# Nanobody mutations against a VRR-NUC domain-containing protein

The target is the VRR-NUC domain-containing protein from Bradyrhizobium.

Target sequence, numbered from its first residue: MIAFACRVDHDPREPSEHKLQTQVIDLIDIGKTHPDIFAFAIPNAGRRGFQTATKMKAEGLRAGVADVCVMLLEGRTGWLELKKRKGGRQSDEQKGFEARCKRLGHPYALARTLDEAITALVRWGVLKPTNF

Starting nanobody, numbered sequentially in the same way: QVQLVESGGGLVQAGGSLRLSCTASGRTDSIWVVAWFRQAPGKERDRVSAILTGTGITWYHDSVKGRFTISRDNAKNTVYLQMNSLKPEDTAVYYCAARSGGRPFISESNAYWGQGTQVTVSS

In silico complex, binder last:
């Protein structure tokens, strides 16, 4: 477990998935151990009209894909699923995606807090714990 | 357009403390990362610490972790660097740098810079 003095905002309200994801992306950008490590979002949320959702599925949008993809050193790709602490459960599609990552050897993590995300990112070599 | 002004530098004996301030003016509502850099004569400019102004996430270089503390006052558009247990090797010009949202890294070409404040630590 990473034991560092994080100066994260101590707002007692639970962070939304949007807030958590923003924090994670910002953290990677500030603290990544190598300039070629690259994180990006997989847009998969939001209210959409019926026709817009149908078009996106035809173009390859898949249920269950993780929220953030991280290109790692040595050709590896990590997948980070973010859930709000209250009410955030993996769907069956999300569990299927996790199982696929395991079968193929892609690093996968589910995080409900910034600390959980940091733990995974340290394990993947993205962050150095002593800097935070 | 953003302007940054550093203050609080000076001469201090080893073991002492200083508090630097970086105050932003202009279109500051778009700034989401502020960092302190330092440059000693003949050396490259190094990032010392950084803070995301919206989240409060902080980062410290190994050489200052545990001695320096970065903090913010968003209402005053000001970021502080509390420097404790100062050593002669901390002697440098300290620069504040800021970046607006959407950019992943502060560099000389993608940030607003202050003019710098001298910190001198005598033995």
């Amino acid at each position: 477990m990473i034991a560092f003095a994080c100066r994260v905002d101590h707002d007692p309200r639970e962070p939304s998935e949007h807030k958590l994801q923003t924090q994670v992306i910002d953290l990677i950008d500030i603290g990544k151990t190598h300039p070629d490590i690259f994180a990006f979002a997989i847009p998969n949320a939001g209210r959409r009209g019926f026709q817009t959702a149908t078009k996106m599925k035809a173009e390859g949008l898949r249920a269950g894909v993780a929220d953030v993809c991280v290109m790692l050193l040595e050709g590896r790709t990590g997948w980070l699923e973010l859930k709000k602490r209250k009410g955030g459960r993996q769907s069956d599609e999300q569990k299927g995606f996790e199982a696929r990552c395991k079968r193929l050897g892609h690093p996968y993590a589910l995080a409900r807090t910034l600390d959980e995300a940091i733990t995974a990112l340290v394990r993947w070599g993205v962050l150095k714990p002593t800097n935070f | 357009q953003v302007q940054l002004v550093e203050s609080g530098g000076g001469l201090v004996q080893a073991g002492g403390s200083l508090r630097l301030s970086c105050t932003a003016s202009g279109r500051t509502d778009s700034i989401w990362v502020v960092a302190w850099f330092r440059q000693a004569p003949g050396k490259e400019r190094d990032r010392v610490s950084a803070i995301l102004t919206g989240t409060g996430i902080t980062w410290y270089h190994d050489s200052v972790k545990g001695r320096f503390t970065i903090s913010r006052d968003n209402a005053k558009n000001t970021v502080y660097l509390q420097m404790n247990s100062l050593k002669p090797e901390d002697t440098a010009v300290y620069y504040c740098a800021a970046r607006s949202g959407g950019r992943p890294f502060i560099s000389e070409s993608n940030a607003y810079w202050g003019q710098g404040t001298q910190v001198t630590v005598s033995s």

Every structure and every change in binding described here is a computational model's prediction; none of it has been observed in an experiment.

## Round 1: Trp59→Ile

The mutation replaces a large aromatic side chain in CDR2 with a smaller aliphatic one. It ranks lower than the starting design, which stays the best design so far. In that design, the binder's Trp59 rests against three target residues: Ile30, at the end of a helix, and Asn131 and Phe132, at the C-terminus. With Ile59 the model does not settle on a reliable placement, so no replacement contacts can be read. A likely reason is that isoleucine is too small to cover all three residues.

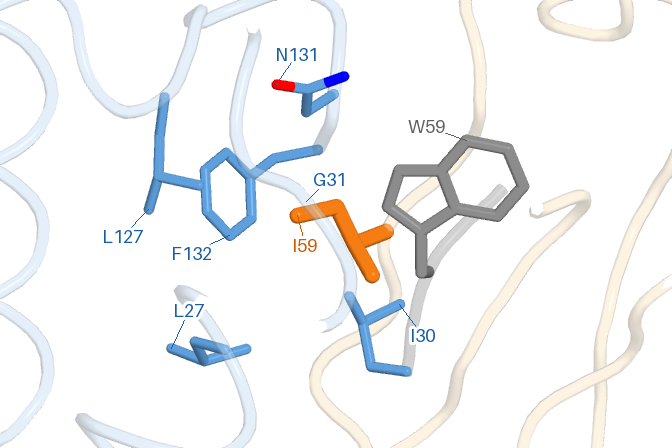
Trp59→Ile in the binder, with the old side chain gray, the new one orange and target residues including Ile30, Asn131 and Phe132 blue. Each close-up shows one of several predicted models, with close polar atoms joined by dashes; the text follows the consensus of the predictions, so the two can differ.

## Round 2: Trp59→Phe

The same CDR2 position now keeps an aromatic ring, but a smaller one. Phe59 is also expected to hurt binding, and the starting design is carried forward again. The contacts at stake are those of Trp59 with the target's Ile30, Asn131 and Phe132, and once more the model gives no dependable position for the variant. Since phenylalanine is both aromatic and hydrophobic, those two qualities alone do not seem to be enough here. The larger surface of tryptophan probably matters too.

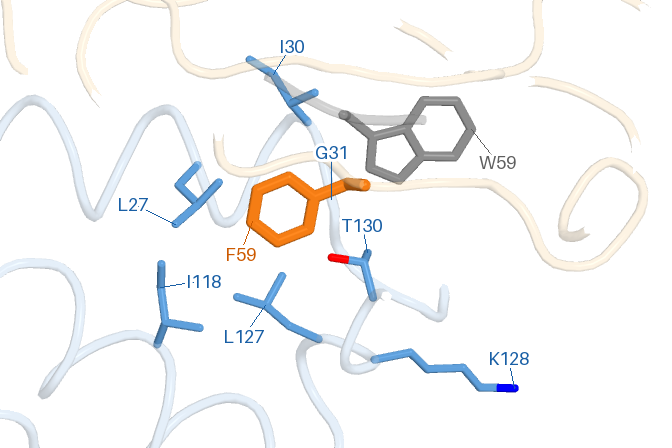
Trp59→Phe in the binder, shown with target residues including Ile30, Leu127 and Thr130.

## Round 3: Trp32→His/Thr58→Trp/Trp59→Glu

This round changes one CDR1 residue and two neighbors in CDR2, moving a tryptophan from position 59 to position 58 in effect. The combination ranks far lower, and the starting design remains the reference. Before the change, the binder's Trp32 lies lightly against the target's Asp26, Thr58 grazes Asn131 and Phe132, and Trp59 makes its broad contact with Ile30, Asn131 and Phe132. None of the three new side chains can be placed with confidence. Glu59 may well contribute to the loss, because it sets a negative charge where the target offers hydrophobic Ile30 and Phe132, but the three mutations cannot be judged separately.

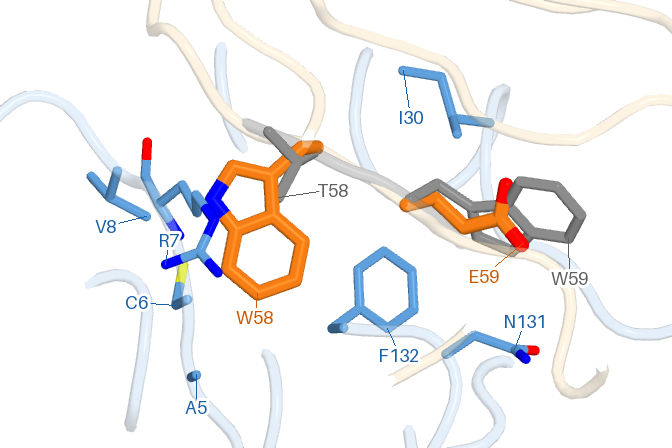
Thr58→Trp and Trp59→Glu laid onto the earlier design's pose, near the target's Ile30, Asn131 and Phe132.

## Round 4: Leu52→Tyr

Here a medium-sized aliphatic side chain in CDR2 becomes a larger aromatic one with a hydroxyl group. Tyr52 is expected to reduce affinity by a large margin, so the starting design is kept. Leu52 sits against the target's Ile30, one hydrophobic side chain meeting another. The model finds no trustworthy arrangement for the tyrosine. Its extra bulk may be hard to fit at this spot, though without a settled structure that remains a guess.

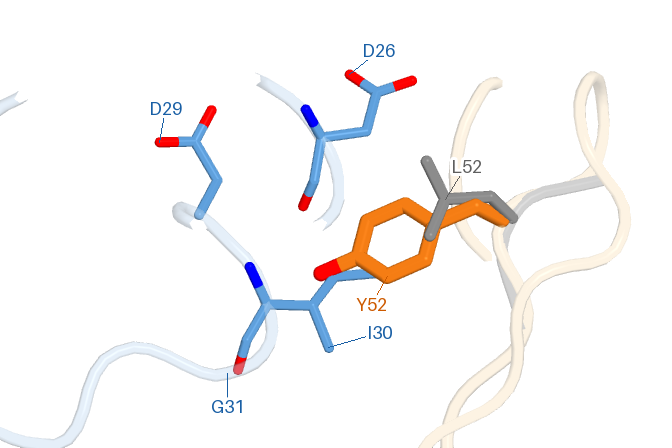
Leu52→Tyr laid onto the earlier design's pose, near the target's Asp26, Asp29 and Ile30.

## Round 5: Leu52→Lys/Ile57→Tyr/Thr58→Val

Three CDR2 residues change together: one gains a charge, one becomes aromatic and one loses its hydroxyl. The set ranks far below the best design so far, which is still the starting one. There, Leu52 meets the target's Ile30, Ile57 covers Leu114, and Thr58 makes slight contact with Asn131 and Phe132. All three replacements lack a reliable position in the model. A charged lysine is a poor match for hydrophobic Ile30, which may explain part of the drop; the shares of Tyr57 and Val58 are unknown.

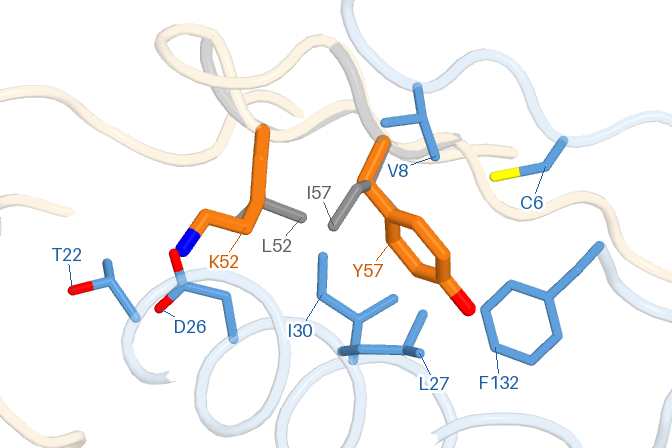
Leu52→Lys and Ile57→Tyr laid onto the earlier design's pose, near the target's Asp26, Ile30 and Phe132.

## Round 6: Trp59→Tyr

Position 59 in CDR2 changes again, this time to an aromatic residue that carries a hydroxyl group. The model expects this to hurt badly, and the starting design goes forward unchanged. As before, Trp59 is the residue that spans the target's Ile30, Asn131 and Phe132, and Tyr59 has no confident placement from which to recover those contacts. The result fits the idea that a smaller ring, even an aromatic one, covers too little of this surface. Why tyrosine falls further than phenylalanine is not explained by the contacts.

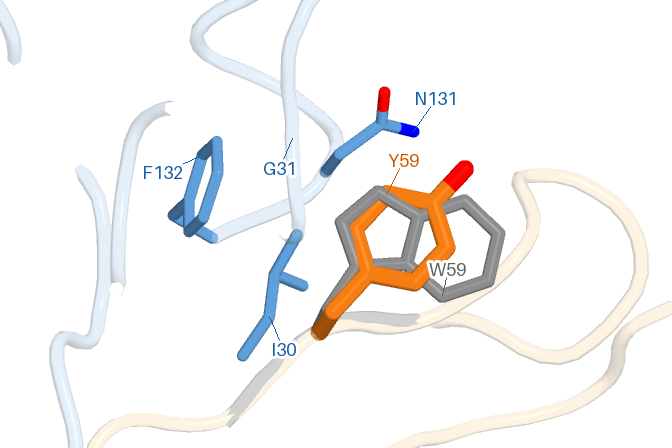
Trp59→Tyr laid onto the earlier design's pose, near the target's Ile30, Gly31, Asn131 and Phe132.

## Round 7: Ile57→Ala

This mutation trims a branched aliphatic side chain in CDR2 to a single methyl group. Ala57 ranks far lower, leaving the starting design in place. Ile57 rests on the target's Leu114, a hydrophobic helix residue. The model cannot position the alanine variant with confidence, so there are no new contacts to compare. Alanine probably leaves too little hydrophobic surface to cover Leu114.

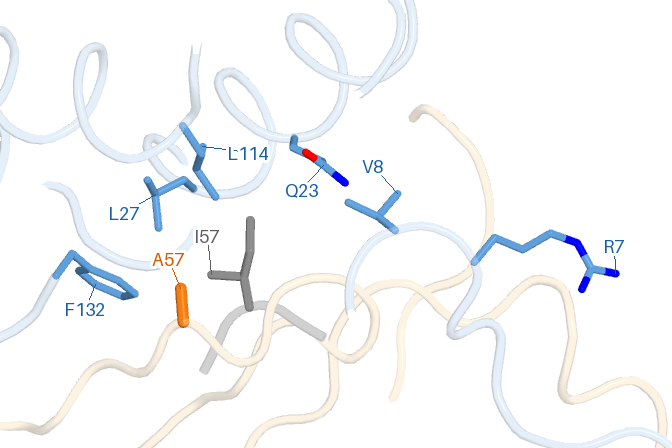
Ile57→Ala in the binder, with target residues including Gln23, Leu114 and Phe132.

## Round 8: Thr55→Val

A polar CDR2 residue is exchanged for a hydrophobic one of nearly the same size. Val55 is expected to enhance affinity by a large margin, and this becomes the best design so far. Thr55 had been lying against the target's Gln23; Val55 makes only light contact with Gln23 and Leu114. The larger changes are elsewhere, as the binder shifts on the target. Its Val33 now meets Asp26, Thr53 meets Phe4, and Arg99 forms a salt bridge with Asp26. Losing a hydroxyl beside hydrophobic Leu114 may help, but the local contacts alone do not account for so large a gain.

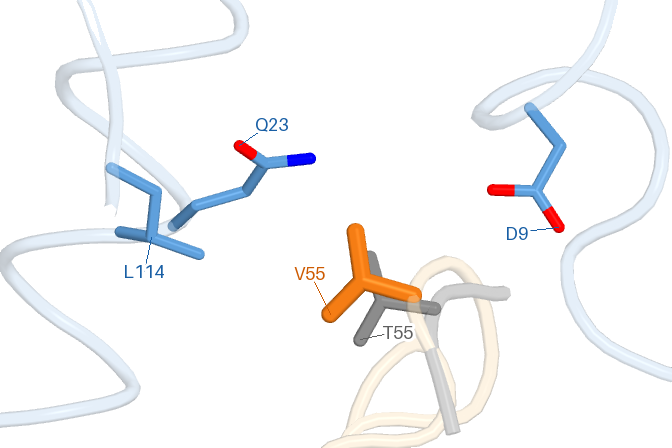
Thr55→Val with the old binder laid onto the new pose, near the target's Asp9, Gln23 and Leu114.

## Round 9: Leu52→Gln/Thr58→His/Pro104→Glu

Two CDR2 residues and one in CDR3 change on top of Val55. Together they rank far lower, so the Val55 design is retained. Leu52 had covered the target's Asp26 and Ile30; Gln52 instead hydrogen-bonds to Asp26. His58 touches Ile30, Asn131 and Phe132 only lightly, much as Thr58 touched the last two. Glu104 leaves its slight contact with Asp29 and lies against Phe38. Other binder contacts disappear: Trp32 with Thr22, the Arg47 side chain's hydrogen bond to the backbone of Asp29, and the Arg99 salt bridge with Asp29. Adding a negative charge near the acidic Asp26 and Asp29 is one plausible cost, though no single mutation can be blamed.

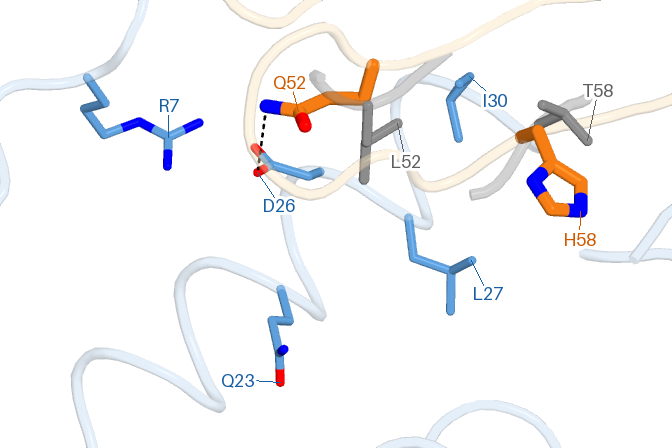
Leu52→Gln and Thr58→His in the binder, with target residues including Gln23, Asp26 and Ile30.

## Round 10: Val33→Ala

This CDR1 mutation shortens a small hydrophobic side chain. It leaves the predicted ranking about level, and the Val55 design is still the one carried on. Val33 sits against the target's Asp26, whereas Ala33 only skims Asp26 and Ile30. Nearby, Leu52 loses its contacts with those same two residues. In exchange, Ile106 reaches Asp29, and the Arg47 side chain moves its hydrogen bond from the backbone of Asp29 to that of Lys32. These gains may offset the losses.

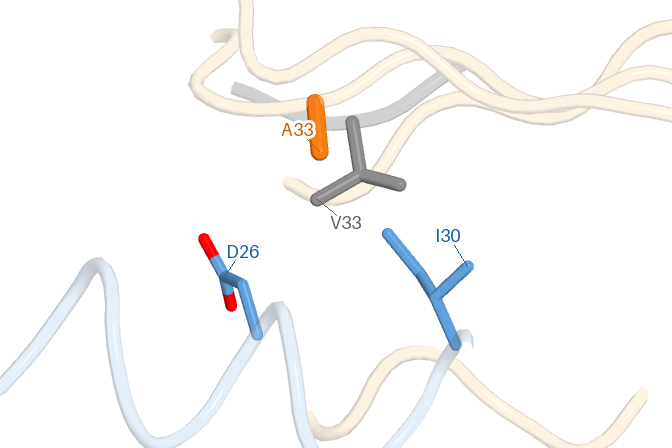
Val33→Ala in the binder, beside the target's Asp26 and Ile30.

## Round 11: Gly54→Lys

A CDR2 glycine, which has no side chain, becomes a long, positively charged lysine. Lys54 is expected to hurt binding severely, and the Val55 design holds its place. Gly54 lies close to the target's Ala5 with only slight contact. Lys54 keeps no lasting contact with the target, and the whole binder is predicted to sit differently. A long side chain probably does not fit where glycine comes so near the target.

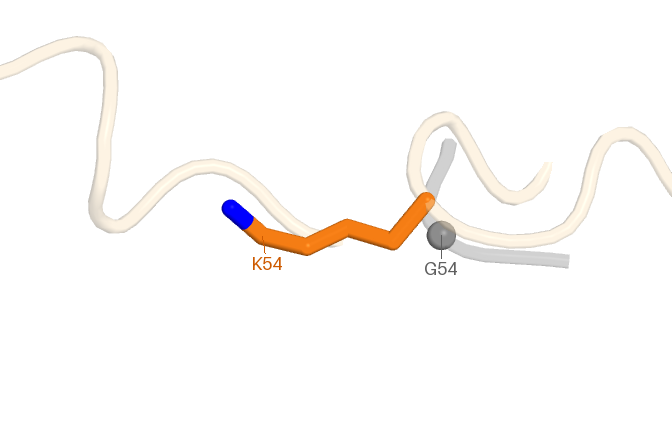
Gly54→Lys with the old binder laid onto the new pose; no target residue is close enough to be drawn.

## Round 12: Asp29→Trp

The binder's own Asp29, an acidic CDR1 residue, is replaced by a large aromatic one. The variant ranks lower than the Val55 design, which stays in front. The binder's Asp29 forms a salt bridge with the target's Arg7. Trp29 gives that up for loose contact with Ile2, Ala3 and Phe4, and the hydrogen bond from the binder's Lys65 side chain to the backbone of Thr130 is also lost. The likeliest reason is the loss of a negative charge opposite a positively charged arginine.

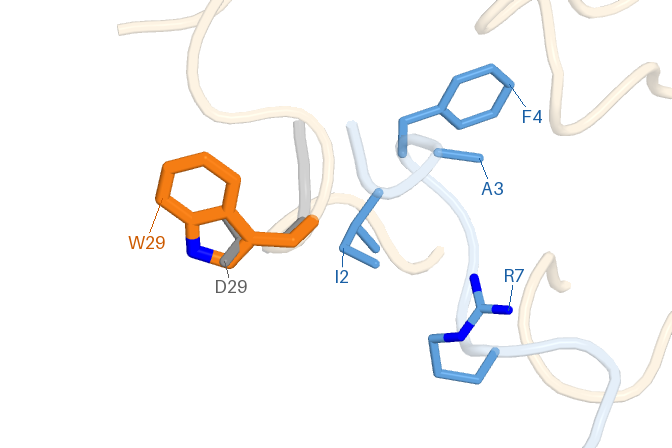
Asp29→Trp in the binder, near the target's Ile2, Ala3, Phe4 and Arg7.

## Round 13: Phe105→Lys

In CDR3, an aromatic residue gives way to a charged, flexible one. Lys105 is expected to reduce affinity greatly, so the Val55 design continues. Phe105 only grazes the target's Asp29, and although lysine carries the opposite charge to that residue, it settles into no steady contact. The binder's Val33 gains contact with Ile30, while the backbone hydrogen bond from Gly102 to Asp26 disappears. Losing a hydrophobic ring may matter, but these modest contact changes do not fully explain so large a drop.

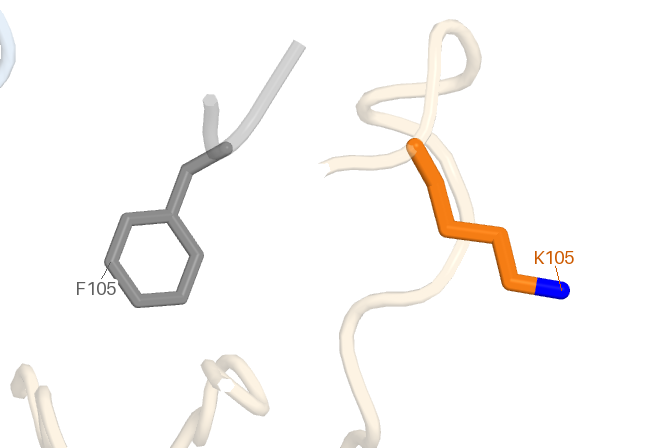
Phe105→Lys with the old binder laid onto the new pose; no target residue is close enough to be drawn.

## Round 14: Arg99→Lys

This CDR3 mutation keeps the positive charge but changes the side chain that carries it. Lys99 ranks higher, and the design with Val55 and Lys99 becomes the best so far. Arg99 forms salt bridges with the target's Asp26 and Asp29; Lys99 keeps only the one with Asp26. Around it, Phe105 now lies against Ile30, and Leu52 moves from Asp26 and Ile30 to Gln23. The Arg47 side chain hydrogen-bonds to the backbone of Lys32 instead of Asp29. The retained charge suits acidic Asp26, and the new Phe105 contact may outweigh the lost salt bridge.

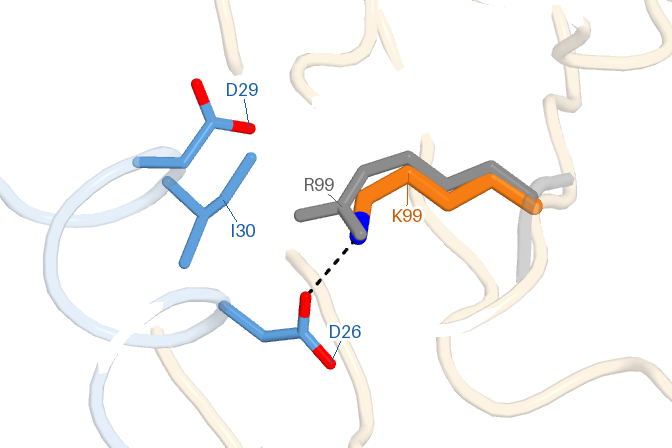
Arg99→Lys in the binder, facing the target's Asp26, Asp29 and Ile30.

## Round 15: Trp32→Arg

A large aromatic CDR1 residue becomes a long, positively charged one. The predicted ranking is essentially unchanged, and the design with Val55 and Lys99 is kept. Trp32 rests on the target's Lys19 and Thr22; Arg32 lies against Thr22 and Asp26 and forms a salt bridge with Asp26. The binder shifts, giving Lys99 a salt bridge with Asp29 and returning Leu52 from Gln23 to Ile30. It also loses the backbone hydrogen bonds from Gly102 to Asp26 and from Phe105 to Asp29. The new charge pairing seems to be roughly canceled by these losses.

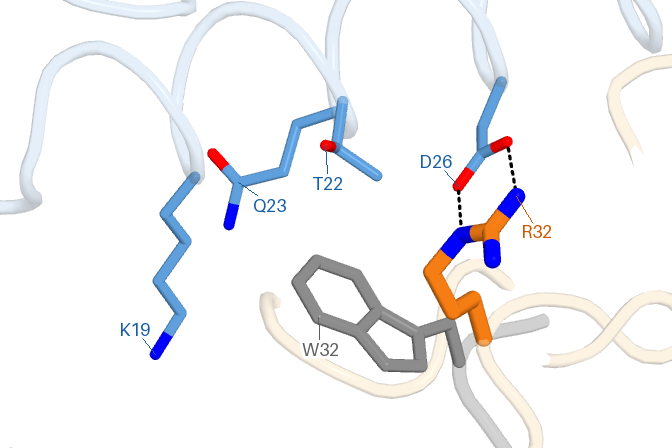
Trp32→Arg in the binder, near the target's Lys19, Thr22, Gln23 and Asp26.

## Round 16: Ile57→Val/Ser100→Gly/Pro104→Ser

One CDR2 residue and two in CDR3 each become smaller. The trio is expected to help, and it replaces the previous best design. Val57 still covers the target's Leu114, as Ile57 did, and now meets Phe132 as well. Gly100 comes lightly against Asp26, where Ser100 had no steady contact. Ser104 hydrogen-bonds to Asp29, which Pro104 had only skimmed. A polar serine plausibly suits acidic Asp29 better than proline does, but the gain belongs to the three mutations together.

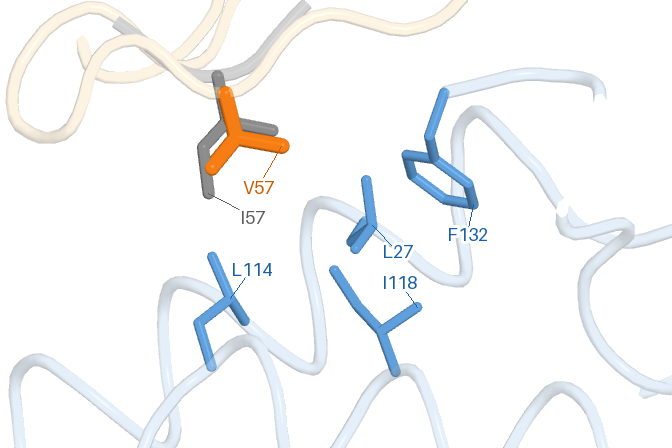
Ile57→Val in the binder, near the target's Leu27, Leu114, Ile118 and Phe132.

## The resulting design

The best design overall carries Thr55→Val, Ile57→Val, Arg99→Lys, Ser100→Gly and Pro104→Ser. It ranks far higher than the starting nanobody, and the model is confident of its predicted interface.

Final nanobody sequence: QVQLVESGGGLVQAGGSLRLSCTASGRTDSIWVVAWFRQAPGKERDRVSAILTGVGVTWYHDSVKGRFTISRDNAKNTVYLQMNSLKPEDTAVYYCAAKGGGRSFISESNAYWGQGTQVTVSS

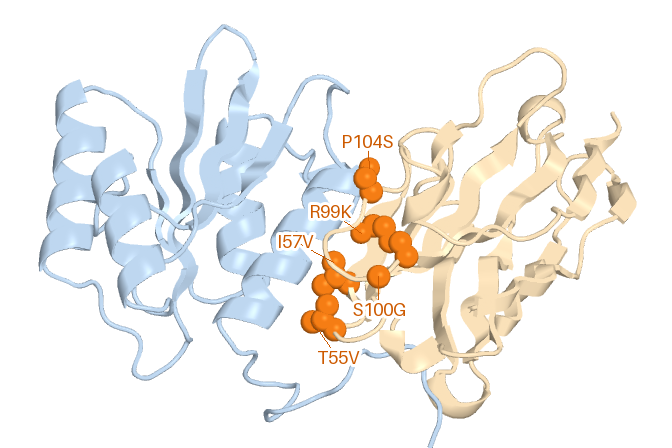
The whole final complex, with the target pale blue, the binder pale orange and the side chains that differ from the start shown as orange spheres.

## What this target wants from a binder

The predictions favor a hydrophobic CDR2 set against the target's Ile30, Leu114 and C-terminal Phe132. Position 59 calls for tryptophan: isoleucine, phenylalanine and tyrosine each rank lower alone, and glutamate does so in a group. Position 52 favors leucine. Tyrosine fails there alone, while lysine and glutamine appear only in losing combinations. Position 57 needs a branched aliphatic side chain; alanine is too little, and valine is found in a winning set. Valine is preferred to threonine at 55, and glycine should stay at 54.

Facing the target's acidic Asp26 and Asp29, a positive charge at position 99 is useful, with lysine preferred to arginine. Phe105 is better left aromatic than made lysine. Serine at 104 and glycine at 100 look promising, but were tested only together with Val57. Extra negative charge near these aspartates is best avoided, though the evidence comes from a combined change.

Some positions are more tolerant. Valine and alanine rank about equally at 33, as do tryptophan and arginine at 32. The binder's Asp29 is worth keeping over tryptophan, although its salt bridge with Arg7 is not among the final design's predicted contacts. Position 58 remains unresolved, since it changed only alongside others.

The framework also contributes: Arg47, Tyr60 and Lys65 hydrogen-bond to the target, and Asp62 pairs with Lys128. None of these four was varied, so keeping them is the cautious choice, not a tested rule.